Designing a minibinder for a phage tail assembly chaperone-like protein

The starting design is an 89-residue helical minibinder. It sits against a phage tail assembly chaperone-like domain-containing protein from Microvirgula aerodenitrificans, shown here as what may be a single domain.

Target sequence: MFYGTCDDDADTDIPGVLGVLTAEEHASAEVAEMEARDAAAARVVRMQRDALIAATDYLLMPDYPIGAEGLAAVRAYRQALRDVPLQAGFPQAIDWPMSPIITE

Starting binder sequence: SGGSPIAAILSIMARLFPDETKEELKRYLREELRRVNPRAVDILAAILDGDIDDISPREQQIAFQFFIQHVPQKFQRAFVRAAAEALDS

Binder helices 1, 4 and 5 rest on the target's helical stretch from A40 to A55. In binder helix 4, F64 lies against target Q48, A51 and L52, and I68 against target L52 and W96. Binder Q69 and Q73 hydrogen-bond to the backbone of the target's C-terminal loop.

All structures and effects here are computed, and none has been confirmed by experiment. Each candidate adds binder substitutions to the current lead, initially the starting design, and is compared with it.

What happens with R39H, R58F and F64R? The combination is predicted to destabilize the complex strongly, and no reliable pose emerges. Binder R39 and R58 have little or no target contact to lose. F64R, however, puts a positive charge on a largely nonpolar patch around target A51 and L52, making it the likeliest cause.

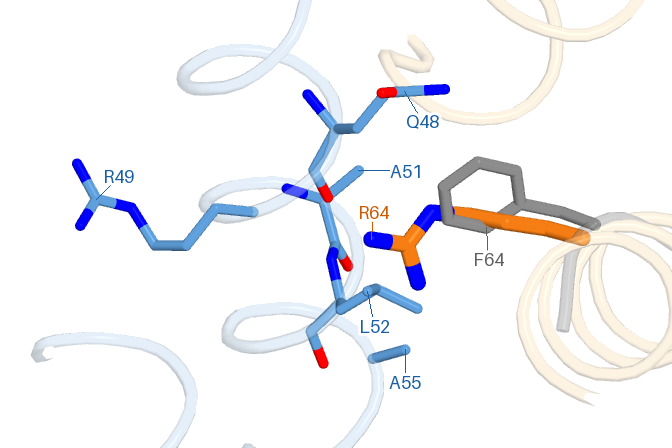
F64R, laid onto the earlier pose near target Q48, A51 and L52, with the old side chain gray, the new one orange and target residues blue. Here and below, any dashes link polar atoms that lie close in one sampled model; the text goes by what most predictions agree on, which may be fewer bonds.

How do V36L, F64H and I68L fare? They are predicted to stabilize the complex, and this candidate becomes the current lead. At binder position 68, leucine keeps target L52 and W96 and adds Q48, perhaps because branching farther from the backbone fits better. The smaller, more polar H64 keeps target Q48 and L52 but gives up A51, while L36 stays off the interface. Binder Q65 gains target L52, and binder Q69 loses its bond to target S99.

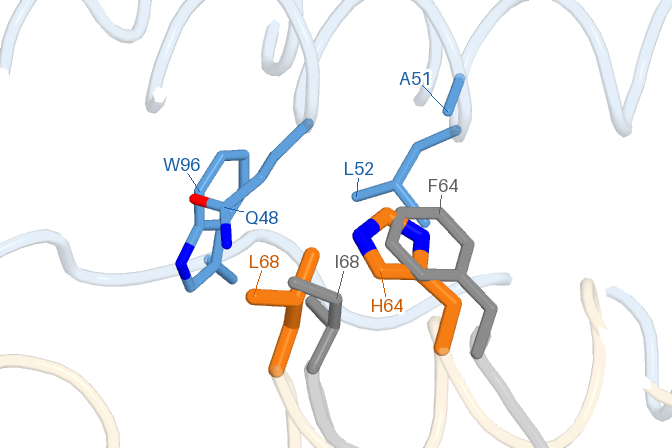
I68L and F64H with target Q48, A51, L52 and W96.

What follows from P57E, Q60A and V80T? Stabilization is predicted, so all three carry forward into the current lead. Binder positions 57 and 60 have no steady target contact before or after, and T80 touches target A41 and V44 just as the similarly shaped valine does. Elsewhere, binder P5, I62 and F79 gain target A51, E104 and V44 respectively, while binder Q73 loses its bond to target I94. A small shift in seating may be responsible, but the contacts single out no substitution.

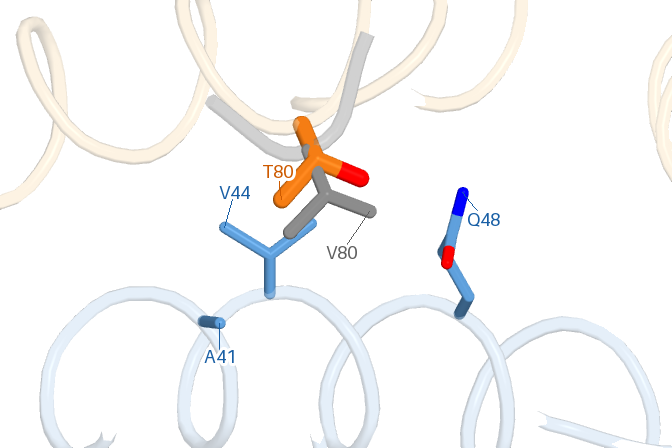
V80T with target A41, V44 and Q48.

What do I12E and L68M do? The pair is predicted to destabilize the complex severely, leaving no dependable pose. I12E places a charge where the binder grazes target M47 and may disturb the binder's own packing. L68M puts a more flexible chain against target Q48, L52 and W96. Either could contribute.

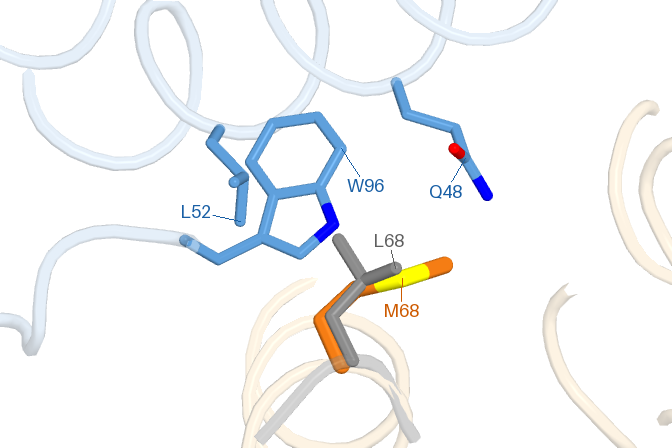
L68M, laid onto the earlier pose beside target Q48, L52 and W96.

Where do P5L and Q69N take the design? They are predicted to stabilize the complex, and both join the current lead. Binder N69 keeps the backbone hydrogen bond to target P97 and the contact with M98, and adds a bond to the backbone of W96. The shorter amide may hold the loop with less loss of flexibility, and binder Q73 regains its bond to target I94. In helix 1, L5 keeps target A51 and trades M47 for D50. Binder I6, I62 and L87 lose their packing against the target.

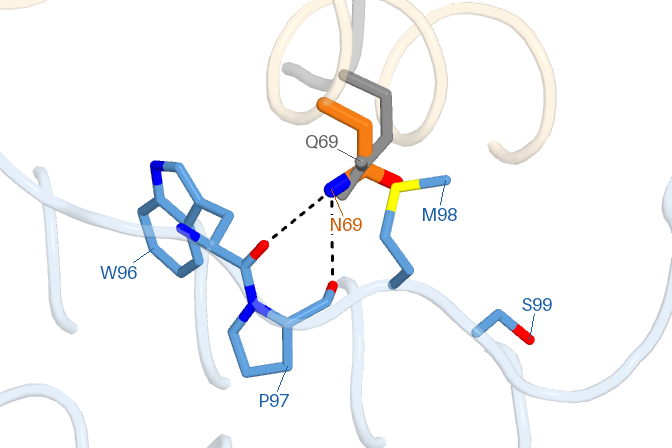
Q69N with target W96, P97, M98 and S99.

What is the effect of S11R, L68N and E85K? A large destabilization is predicted. Binder positions 11 and 85 have no steady target contact either way, but N68 retains only target W96, losing Q48 and L52. A polar amide probably replaces leucine poorly on this hydrophobic surface. Binder I9 also loses target M47, and a new hydrogen bond from binder H64 to target Q48 does not rescue the candidate.

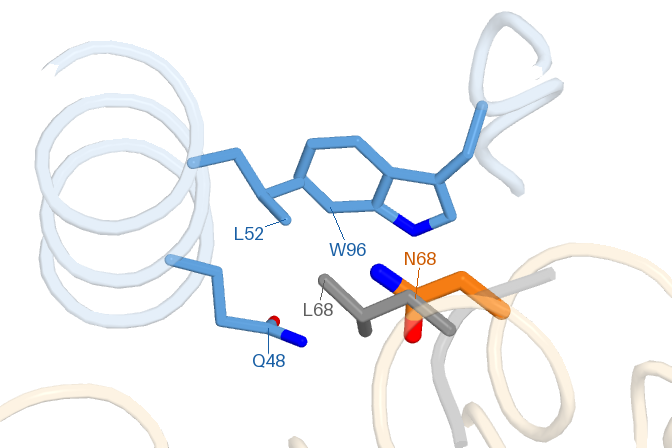
L68N with target Q48, L52 and W96.

How does the complex respond to L5I, N69D and Q76R? It is predicted to be strongly destabilized, with no trustworthy pose. Aspartate resembles asparagine in shape but cannot ordinarily donate a hydrogen bond, so binder D69 may clash electrostatically with backbone carbonyls around target W96 and P97. Altered branching beside target A51 from L5I, or a new charge near target W96 from Q76R, could also matter.

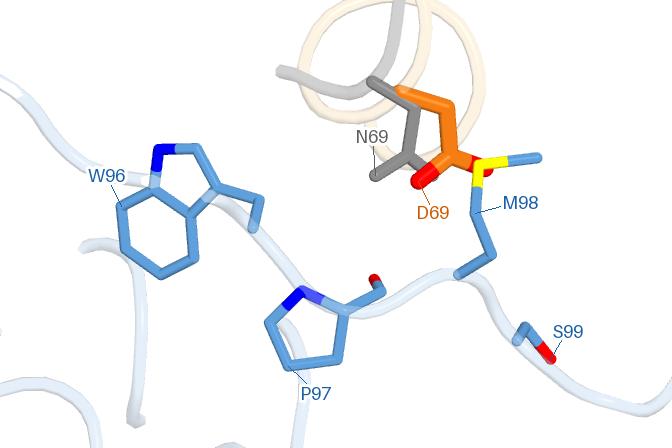
N69D, laid onto the earlier pose beside target W96, P97, M98 and S99.

What about H64L and D88A? These are predicted to destabilize the complex. Binder H64 touches target Q48 in the current lead, whereas L64 touches L52 instead. D88A removes a salt bridge with target R43, and binder F79 loses target V44 and Q48. The missing charge pair and weaker helix 5 packing are plausible costs, so leucine cannot be judged alone.

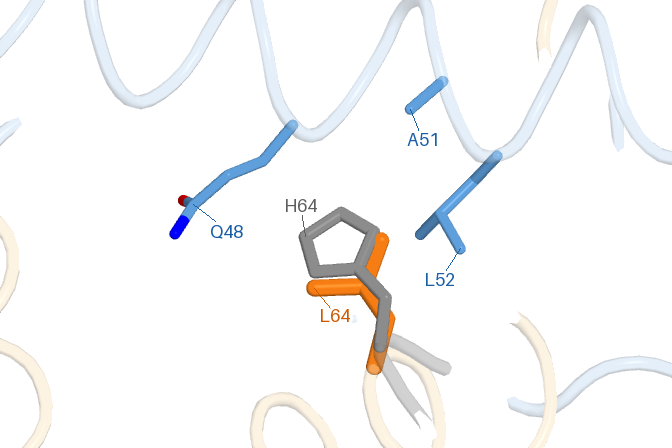
H64L with target Q48, A51 and L52.

How do L5M, R58K and Q61H compare? The prediction is destabilization. Binder M5 has no steady contact where leucine rests on target D50 and A51, and binder I9 and F79 lose target M47 and V44 respectively. H61 preserves the contact with target A55, and K58, like the arginine, only brushes the target. A loosened helix 1 seems the simplest explanation.

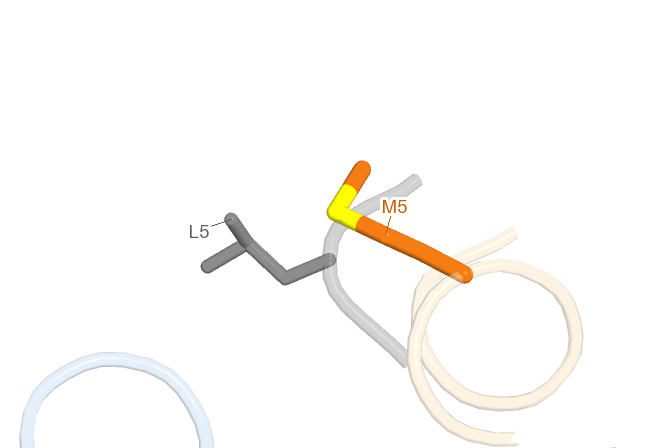
L5M, with the old binder laid onto the new pose and no target residue close enough to draw.

What comes of I9A, R39Q and L87R? Together they are predicted to destabilize the complex sharply, and the binder finds no convincing pose. I9A shrinks the side chain resting on target M47. R39Q replaces an arginine that packs against target E104 and bonds to its backbone. L87R brings a positive charge near target V44 and R43. Each is a plausible liability.

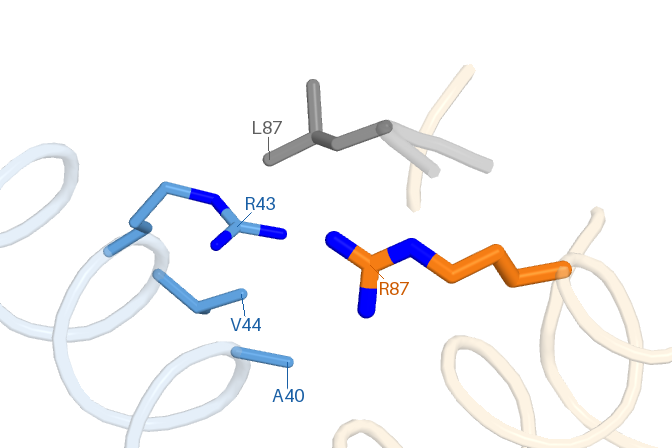
L87R, laid onto the earlier pose near target A40, R43 and V44.

What happens with L68E and A84G? The complex is predicted to be greatly destabilized, and no pose can be trusted. L68E would press a carboxylate against target L52 and W96, probably at a high cost in lost hydration. A84G removes the methyl group touching target A40 and may weaken binder helix 5.

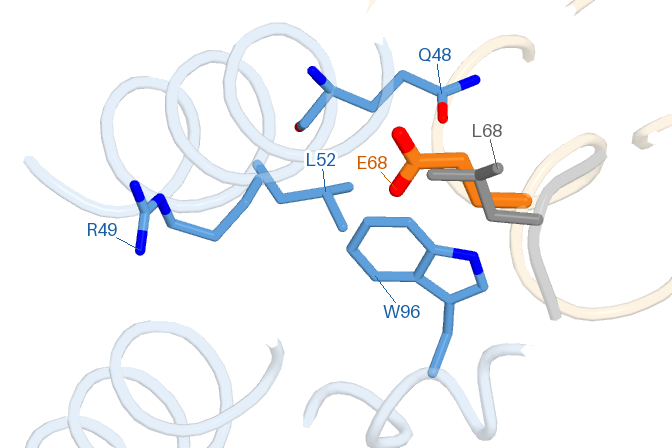
L68E, laid onto the earlier pose beside target Q48, R49, L52 and W96.

And L68M with N69W? This pairing is predicted to destabilize the complex. Binder M68 keeps target Q48, L52 and W96, so methionine can occupy the site, which casts more suspicion on I12E earlier. Binder W69 loses the backbone bond to target W96, keeps P97 and M98, touches S99 and hydrogen-bonds to Y77. Binder R58 also gains a bond to target Y58. The added contacts evidently do not compensate, and the lost W96 bond may be part of the reason.

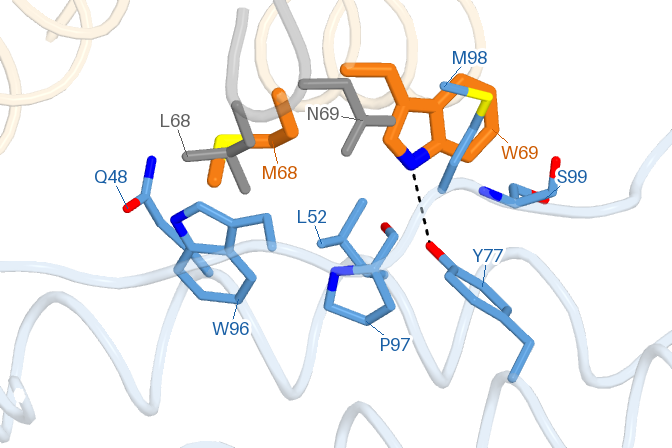
N69W and L68M with target Q48, L52, Y77 and W96 through S99.

What results from Q65V, N69K and H70F? Destabilization is the predicted outcome. Binder K69 forms a salt bridge with target D95 and keeps W96 and M98, but loses the backbone bond to P97. Binder position 65 moves from target L52 to I102, F70 makes no steady contact, and binder Q73 and R39 lose target I94 and E104 respectively. The new charge pair may be a poor exchange for those backbone bonds.

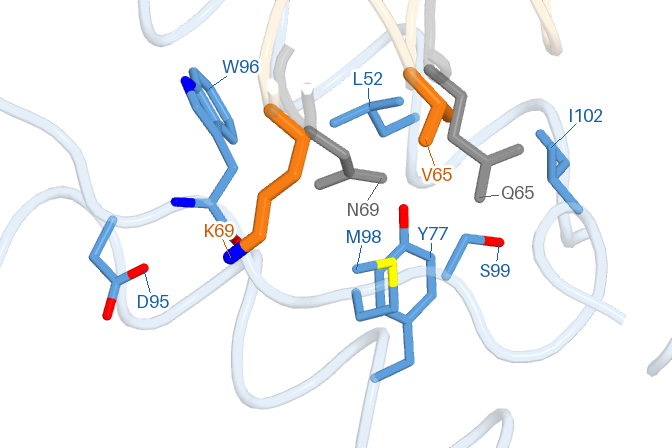
N69K and Q65V with target L52, D95, W96, M98 and I102.

What do Q61A and N69Q change? They are predicted to destabilize the complex. Binder A61 scarcely reaches target A55, which glutamine packs against. Binder Q69 keeps the backbone bonds to target W96 and P97 but loses M98. Hydrogen bonds alone therefore do not explain the ranking, and the lost packing at either position may matter.

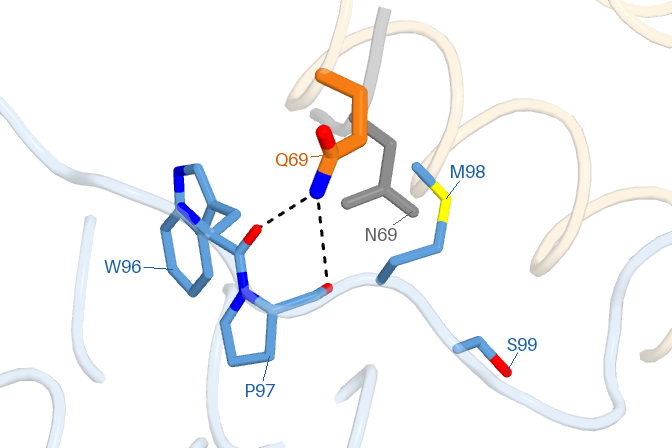
N69Q with target W96, P97, M98 and S99.

How do Q76G, R77L and A83K play out? They are predicted to destabilize the complex heavily, with no credible pose. Binder Q76 and R77 only skim target W96 and Q92 respectively, although glycine could loosen helix 5. A83K puts a long, charged chain where a methyl group meets target V44, so crowding is a reasonable guess.

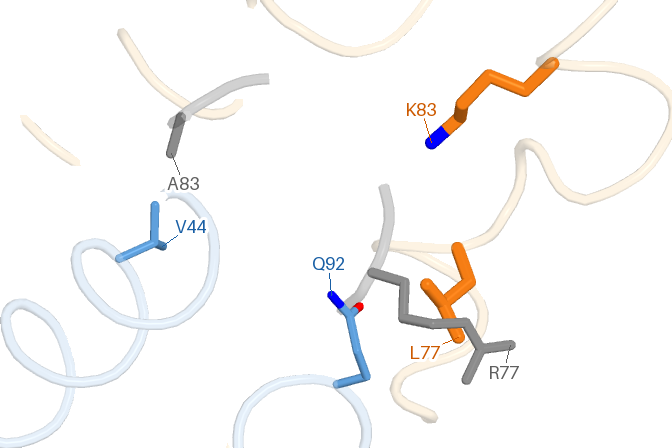
A83K and R77L, laid onto the earlier pose near target V44 and Q92.

What is the outcome of Q61L, I62Q and L68A? Strong destabilization is predicted, again without a reliable pose. L68A removes most of the side chain that meets target Q48, L52 and W96, probably leaving a gap. Q61L alters the contact with target A55, and I62Q a faint one with target E104, so the effect cannot be assigned to alanine alone.

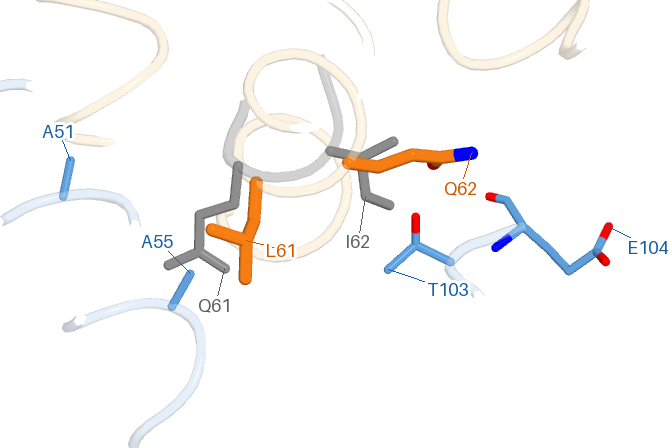
Q61L and I62Q, laid onto the earlier pose near target A51, A55, T103 and E104.

The best design overall is the fifth candidate, carrying P5L, V36L, P57E, Q60A, F64H, I68L, Q69N and V80T. It is predicted to form a far more stable complex than the starting design, with a confidently modelled interface.

Final binder sequence: SGGSLIAAILSIMARLFPDETKEELKRYLREELRRLNPRAVDILAAILDGDIDDISEREAQIAHQFFLNHVPQKFQRAFTRAAAEALDS

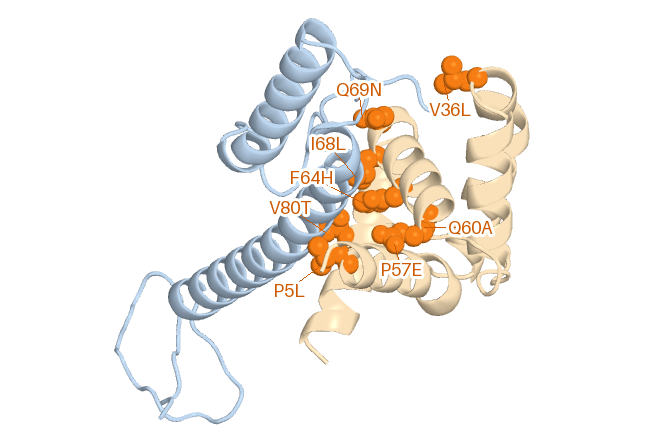
The final complex, with the target pale blue, the binder pale orange and side chains that differ from the start as orange spheres.

Because substitutions come in groups, preferences at single positions remain inferences. The predictions favor leucine at binder position 68, against target Q48, L52 and W96, and asparagine at 69, bonding to the backbone of target W96 and P97 while touching M98. Binder Q73 and R39 add backbone bonds along that loop. On the target helix, the predictions favor binder H64 at Q48, Q65 at L52, Q61 at A55, and hydrophobic L5 and I9 at A51 and M47. In binder helix 5, they favor F79 beside compact T80, A83 and A84 over target A40, A41 and V44, with acidic D88 facing target R43.

The predictions argue against polar or tiny side chains at binder position 68, charged or bulky ones at 69, arginine at 64 and lysine at 83. They also caution against accepting a new hydrogen bond or salt bridge at the expense of existing packing and backbone bonds.